Editing an antibody Fv against an Actinomycetota toxin

The target is a toxin from Actinomycetota, possibly a single domain of it: MNARILASARKHGIADEDILHAFRNAIFEVTDDDIMMLIGPNRHGNLIEIALIRVENGFLIIHAMQARKKYLK

The starting Fv, with VH and VL each numbered sequentially: VH: QVQLVQSGSELKKPGASVKVSCKASGYTFTDYDMNWVRQAPGQGLEWMGWIDTEYGKPTYAQGFTGRFVFSLDTSVSTAYLQISSLKAEDTAVYYCARDGPNEFGKPLTINSLDVWGQGTTVTVSS VL: DIQMTQSPSTLSASVGDRVTITCRASQSVYKYLAWYQQKPGKAPKLLIYKASKLESGVPSRFSGSGSGTEFTLTISSLQPDDFATYYCQQYLSDFSTFGQGTKLEIK

All structures and binding effects here are inferred by computation, and none has been observed in an experiment.

Problem. VL Tyr32 hydrogen-bonds to target Asp34 and the backbone of target Asp32, and rests against target Ile35. What follows from changing VL Tyr32 to Asp?

Solution. The predicted effect is strongly negative, and the mutant cannot be placed reliably on the toxin. Aspartate probably fails twice over, removing the ring that covered Ile35 and bringing a negative charge to an acidic patch.

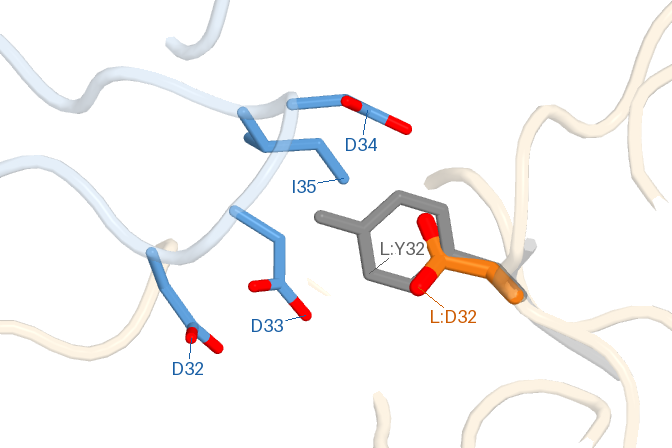
VL Tyr32 to Asp beside target Asp32, Asp33, Asp34 and Ile35, with the old side chain gray, the new one orange and the target's residues blue. Each close-up shows one of several predicted models, with close polar atoms joined by dashes; some don't hold up in repeat predictions, and the text doesn't count them.

Problem. VL Lys50 forms salt bridges with target Asp32 and Asp33. How does the edit VL Lys50 to Gln fare?

Solution. It is predicted to weaken binding, and the model offers no dependable arrangement of the complex. Glutamine can donate hydrogen bonds but has no charge, which suggests that these aspartates need a positive partner.

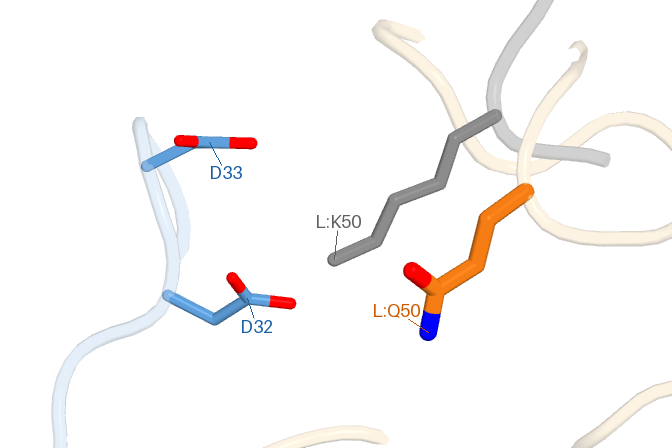
VL Lys50 to Gln, with target Asp32 and Asp33.

Problem. VL Leu92 only grazes target Ile35, Ile53 and Ile62. What happens on changing VL Leu92 to Tyr?

Solution. This mutant is a much poorer predicted binder, with an uncertain position on the target. Light contact need not mean spare room: a rigid ring with a polar tip may fit badly among these isoleucines.

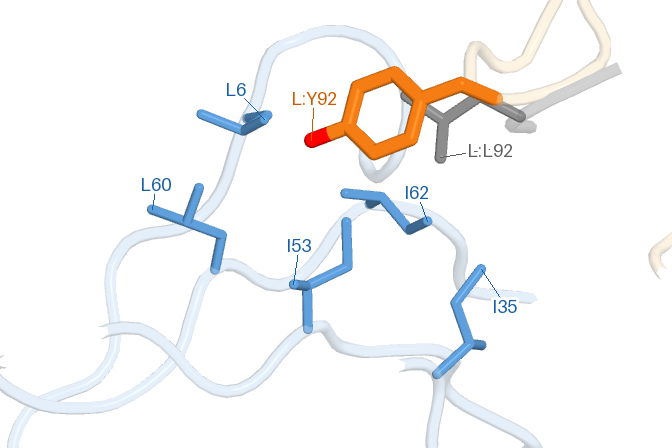
VL Leu92 to Tyr, overlaid on the earlier pose, with target Ile35, Ile53 and Ile62.

Problem. VH Asp52 lies against target Arg68, and VH Phe104 against target Val30, Thr31 and Asp32. What comes of combining VH Asp52 to Glu with VH Phe104 to Tyr?

Solution. Predicted binding is about unchanged, and neither edit is kept. Glu52 now meets target Met65, Tyr104 has no lasting contact, and the backbone of VH Asp31 gains a hydrogen bond to target Lys70. The ring's original contacts may be dispensable, though the changes could also offset each other.

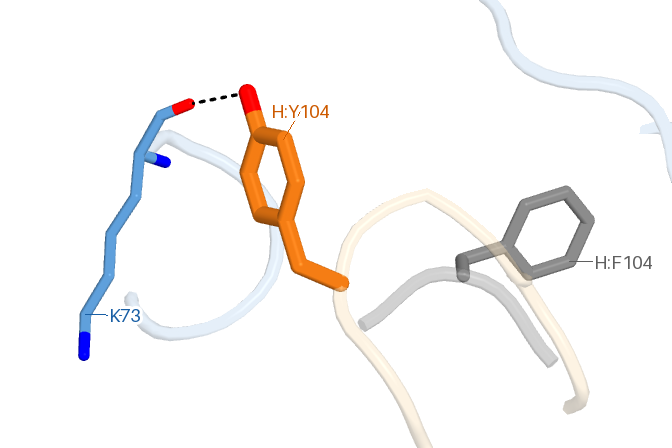
VH Phe104 to Tyr, with the old binder overlaid on the new pose and target Lys73 drawn.

Problem. Return to VL Lys50, paired with target Asp32 and Asp33. What is the effect of VL Lys50 to Tyr?

Solution. The predicted effect is negative, and no trustworthy pose emerges. Neither an amide nor an aromatic hydroxyl stands in for lysine, so the missing positive charge is the likeliest common cause.

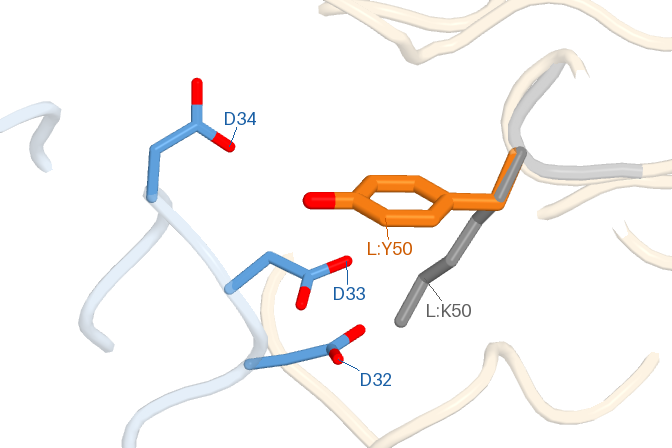
VL Lys50 to Tyr, overlaid on the earlier pose, with target Asp32, Asp33 and Asp34.

Problem. VH Tyr55 sits against target Ala67 and Arg68 and hydrogen-bonds to the Ala67 backbone. What does VH Tyr55 to Phe do?

Solution. The predicted effect is neutral, so the starting design remains the running best. Phe55 loses the hydrogen bond but lies along target Met65, Gln66, Ala67 and Arg68. The ring appears to be enough without its hydroxyl.

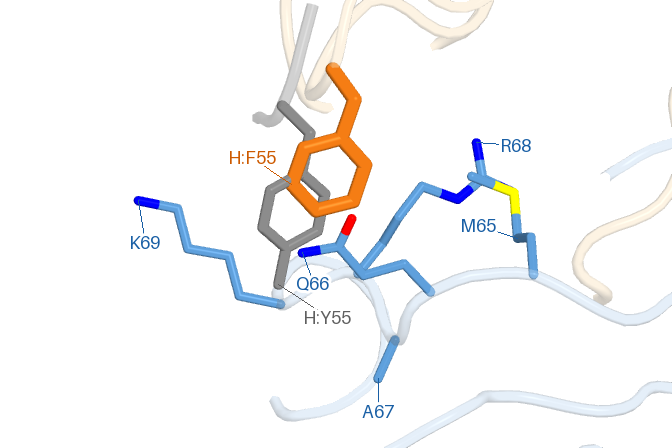
VH Tyr55 to Phe, with target Met65, Gln66, Ala67, Arg68 and Lys69.

Problem. VL Ser93 brushes target Ser8 and Ile62, while VL Asp94 hydrogen-bonds to target His12 and His63. What results from VL Ser93 to Met together with VL Asp94 to Thr?

Solution. The mutant is about as good a predicted binder as before, and is set aside. Met93 reaches target Ile35, Ala51, Ile62 and His63. Thr94 touches both histidines but bonds only to His12. Elsewhere, new hydrogen bonds form to target Arg68 and Asp32, while VH Glu54, Tyr55 and Lys57 give up some packing. Gains and losses plausibly cancel.

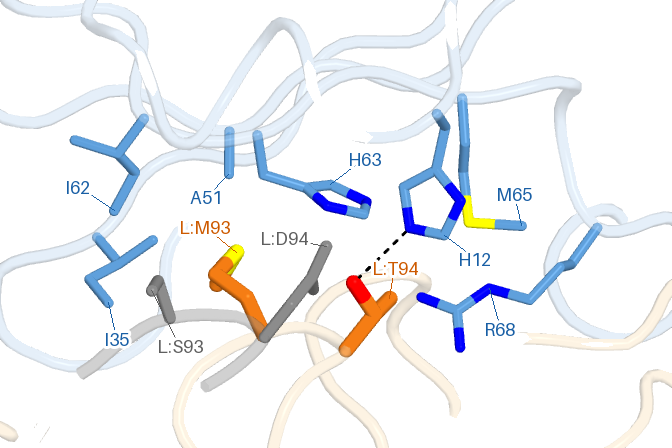
VL Ser93 to Met and VL Asp94 to Thr, with target His12, Ile35, Ala51, Ile62 and His63.

Problem. VH Thr109, in the third heavy-chain loop, leans on target His63. How does VH Thr109 to Ile compare?

Solution. The edit is predicted to strengthen binding, and this mutant becomes the running best. Ile109 still contacts His63, and VH Asp52 gains a salt bridge with target Arg68. Isoleucine keeps threonine's branched shape but is larger and nonpolar, so it may fill the site better and help the neighboring loops settle.

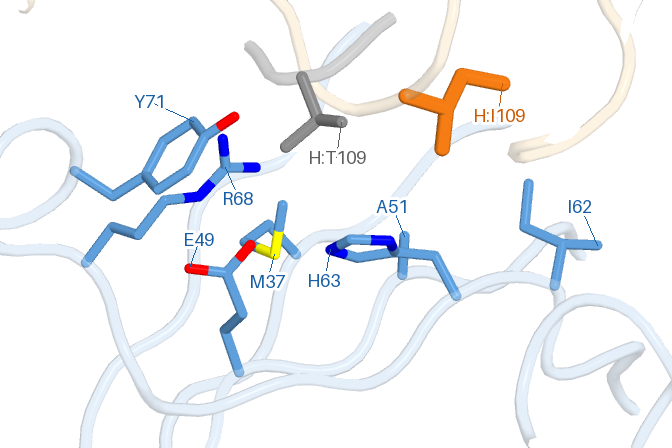
VH Thr109 to Ile, with target Met37, Ala51, Ile62, His63 and Arg68.

Problem. VH Thr30 skims target Lys70. VH Glu54 lies against target Arg68 and Lys69 and hydrogen-bonds to the backbone of target Lys69 and Lys70. What follows from VH Thr30 to Trp plus VH Glu54 to Leu?

Solution. The pair is predicted to weaken binding greatly, leaving the pose in doubt. Leucine's side chain can neither accept hydrogen bonds nor complement this basic stretch. Tryptophan could also crowd the interface, and the two effects cannot be separated.

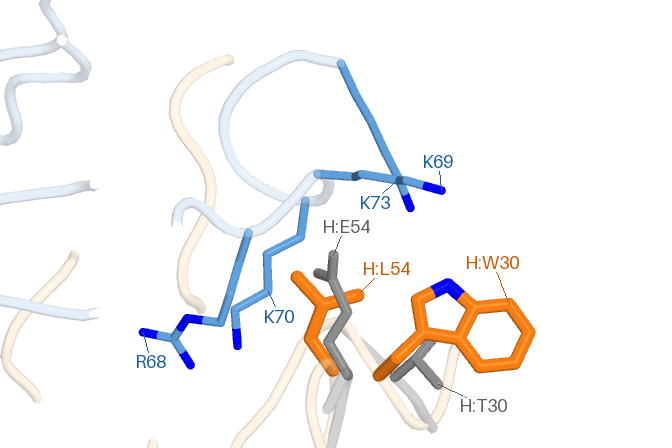
VH Thr30 to Trp and VH Glu54 to Leu, overlaid on the earlier pose, with target Arg68, Lys69, Lys70 and Lys73.

Problem. VH Glu54 holds that same stretch of target backbone, and in the running best VL Tyr32 covers target Ile35 and Ile53. What about VH Glu54 to Pro with VL Tyr32 to Ile?

Solution. Again the predicted effect is strongly negative, with no reliable placement. Proline removes the carboxylate and constrains the loop, while isoleucine lacks tyrosine's broad face and hydroxyl. Either could be responsible, especially as both positions figure in earlier large losses.

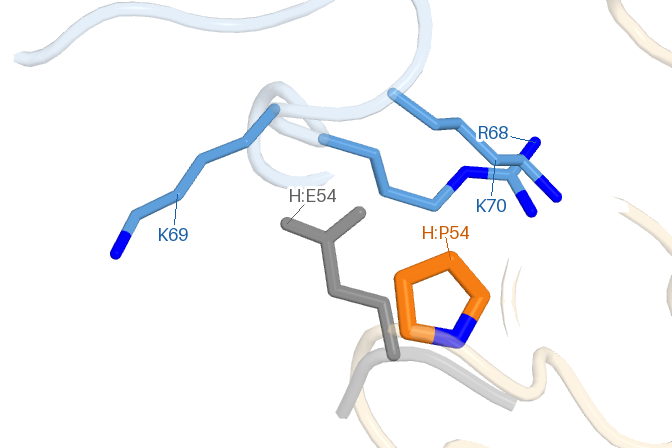
VH Glu54 to Pro, overlaid on the earlier pose, with target Arg68, Lys69 and Lys70.

Problem. In the running best, VH Lys106 hydrogen-bonds to the backbone of target Lys70. What is expected of VH Lys106 to Tyr?

Solution. The mutant is a poorer predicted binder. Tyr106 settles against target Tyr71 without making that bond. VH Leu108 loses its own contact with Tyr71, and VL Asp94 its hydrogen bond to target His63. The new ring seems to displace an existing contact at the cost of polar ones.

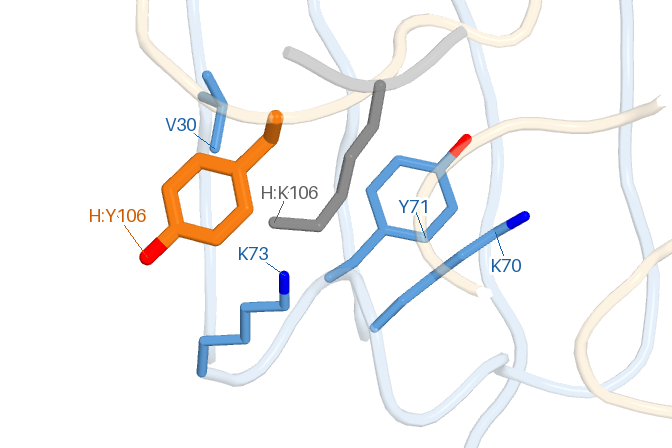
VH Lys106 to Tyr, with target Val30, Lys70, Tyr71 and Lys73.

Problem. VH Tyr55 now rests on target Arg68, and VL Ser93 lightly meets target Ser8 and Ile62. How does VH Tyr55 to Asp fare alongside VL Ser93 to His?

Solution. Together they are predicted to weaken binding. Asp55 makes no stable contact, and His93 only brushes target Leu6. VH Glu54 also loses its packing with Arg68 and its bond to the target's Lys69 backbone. Since phenylalanine is tolerated at VH 55, losing the ring is a plausible cause, although His93 may share the blame.

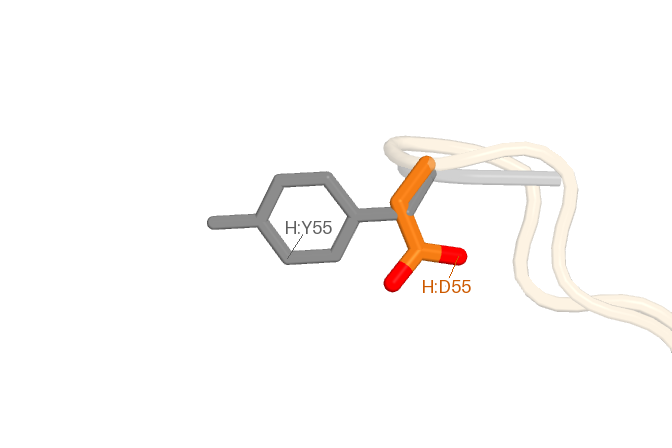
VH Tyr55 to Asp, with the old binder overlaid on the new pose and no target residue near enough to draw.

Problem. VH Asp99 and VH Asp114 lie near opposite ends of the third heavy-chain loop, and neither has a steady contact with the toxin. What results from VH Asp99 to Leu and VH Asp114 to Ala?

Solution. The predicted effect is strongly positive, and both edits join Ile109 in the running best. Neither new residue engages the target, while VH Phe104 loses contact with target Val30 and VH Leu108 with target Tyr71, so the contacts do not explain the gain. Removing these charges may favor a useful loop shape or ease the approach to the acidic patch. Neither edit can be credited alone.

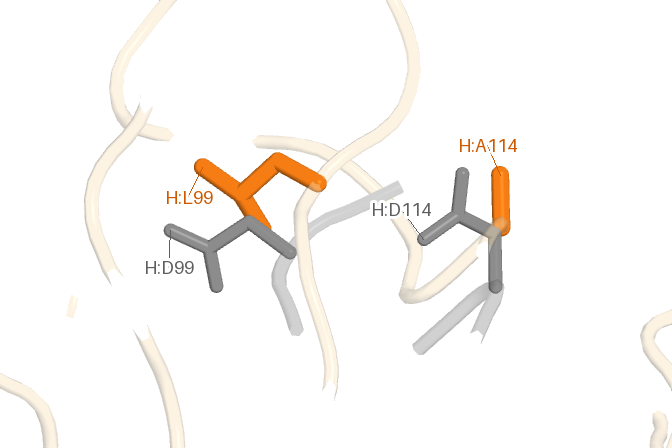
VH Asp99 to Leu and VH Asp114 to Ala, with no target residue near enough to draw.

Problem. VL Phe95 lies against target Lys11, in a helix. What does VL Phe95 to Lys do?

Solution. It yields a much poorer predicted binder. Lys95 finds no steady partner. VH Trp50 parts from target Met65 and Arg68, and VH Thr59 shifts from target His12 to Lys11, although VH Tyr55 gains contacts with target Gln66 and Ala67. A ring can cover a lysine's hydrocarbon stem, whereas another lysine probably repels it.

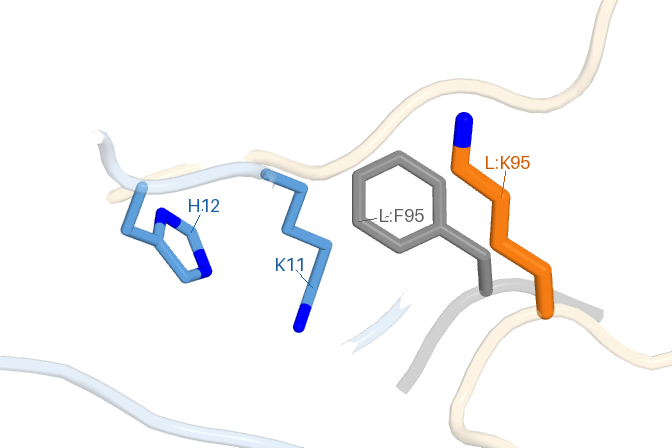
VL Phe95 to Lys, with target Lys11 and His12.

Problem. VL Ser93 still makes only glancing contact with target Ser8 and Ile62. What happens with VL Ser93 to Asp?

Solution. The predicted effect is negative. Asp93 hydrogen-bonds to Ser8, and VH Tyr55 gains contacts with target Gln66 and Ala67, but VL Asp1 loses its salt bridge to target Lys11 and VH Trp50 leaves target Met65. A charge may sit poorly near Ile62, where nonpolar methionine is tolerated in a paired edit.

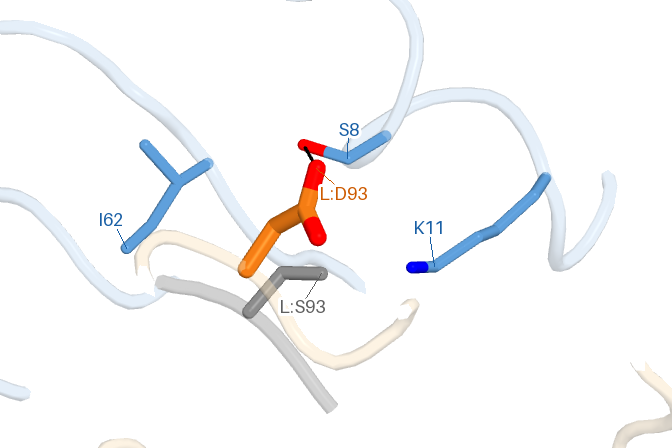
VL Ser93 to Asp, with target Ser8, Lys11 and Ile62.

Problem. In the running best, VH Asp52 forms a salt bridge with target Arg68. What follows from VH Asp52 to Pro?

Solution. The edit is predicted to weaken binding sharply. Pro52 scarcely reaches Arg68, and contacts vanish between VH Trp50 and target Met65, VH Thr59 and target His12, and VL Asp1 and target Lys11. Glutamate is tolerated here in an earlier pair, so the lost charge, proline's backbone constraint or both may be responsible.

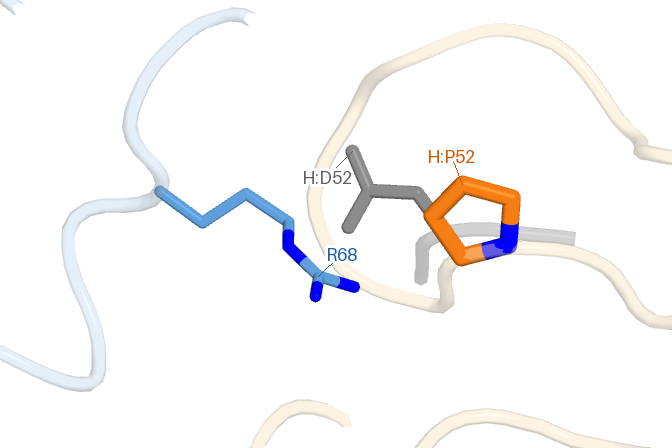
VH Asp52 to Pro, with target Arg68.

Problem. VH Phe104 now only grazes target Thr31. How does VH Phe104 to Trp compare?

Solution. Predicted binding stays about level, and the edit is not kept. Trp104 reaches target Val30 and Tyr71, and VL Leu92 closes on target Ile62, but VH Asp31 loses its salt bridge to target Lys73. As the tyrosine mutant also suggests, this position seems indifferent to which ring it carries.

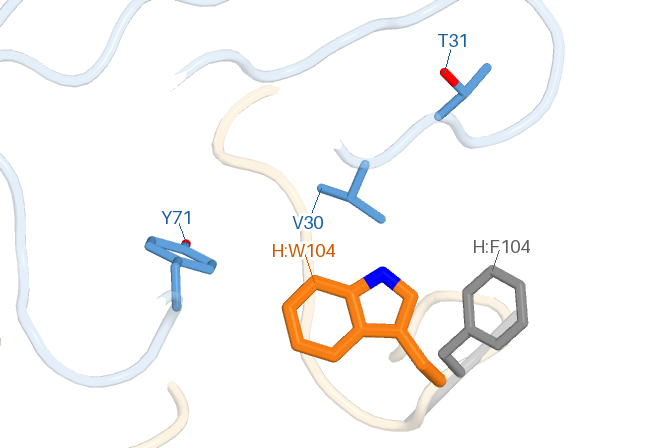
VH Phe104 to Trp, with target Val30, Thr31 and Tyr71.

Problem. VL Tyr30 lies across target Ile53, Val55 and Leu60. What is the effect of VL Tyr30 to Phe?

Solution. The predicted effect is neutral, and the running best stands. Phe30 covers the same residues, so this nonpolar surface appears to use the ring and have little need of the hydroxyl.

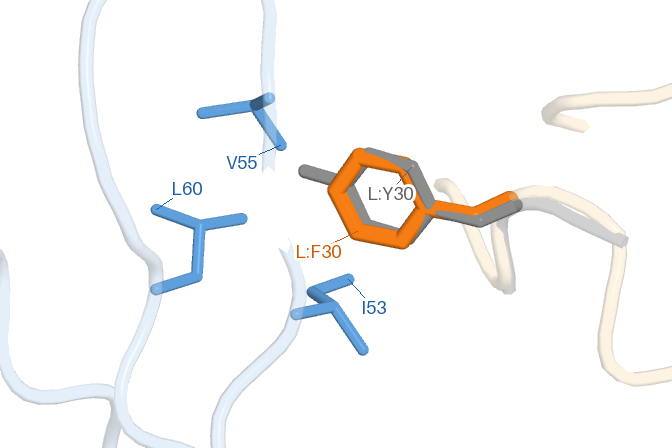
VL Tyr30 to Phe, with target Ile53, Val55 and Leu60.

The best design overall carries VH Thr109 to Ile, VH Asp99 to Leu and VH Asp114 to Ala. It is a much better predicted binder than the start, though its modelled interface is only moderately certain.

Its sequence is: VH: QVQLVQSGSELKKPGASVKVSCKASGYTFTDYDMNWVRQAPGQGLEWMGWIDTEYGKPTYAQGFTGRFVFSLDTSVSTAYLQISSLKAEDTAVYYCARLGPNEFGKPLIINSLAVWGQGTTVTVSS VL: DIQMTQSPSTLSASVGDRVTITCRASQSVYKYLAWYQQKPGKAPKLLIYKASKLESGVPSRFSGSGSGTEFTLTISSLQPDDFATYYCQQYLSDFSTFGQGTKLEIK

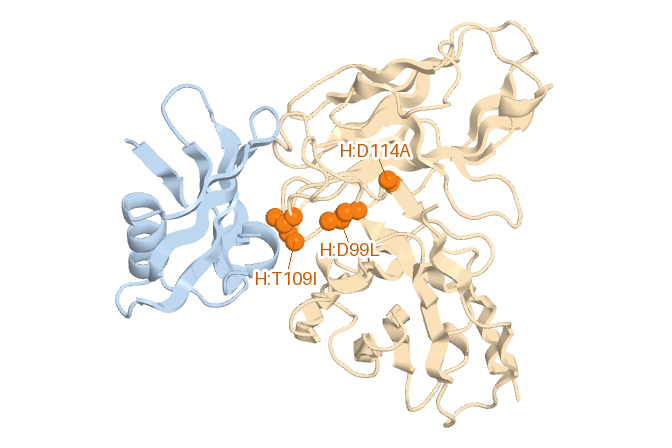
The whole final complex, with the target pale blue, the binder pale orange and the side chains that differ from the start shown as orange spheres.

What does this toxin want from a binder? The predictions favor matching each of its charged patches. The target's acidic Asp32 to Asp34 stretch calls for a positive charge at VL Lys50, accompanied in the model by VL Lys31. Its basic Arg68 to Lys70 stretch is met by VH Asp33, Asp52 and Glu54, with a ring at VH 55 lying against Arg68.

Elsewhere the predictions favor nonpolar side chains that fit: isoleucine at VH 109 against target His63, tyrosine at VL 32 and leucine at VL 92 near the target's isoleucines, a ring at VL 30, and phenylalanine at VL 95 against target Lys11. They also favor leucine at VH 99 together with alanine at VH 114, although neither has a steady target contact.

The changes to avoid, by these predictions, are like charges placed near the target's aspartates or Lys11, a neutral residue at VL 50, tyrosine at VL 92 or VH 106, aspartate at VL 93, and proline at VH 52. Replacing VH Glu54 also looks risky, though that evidence comes only from paired edits.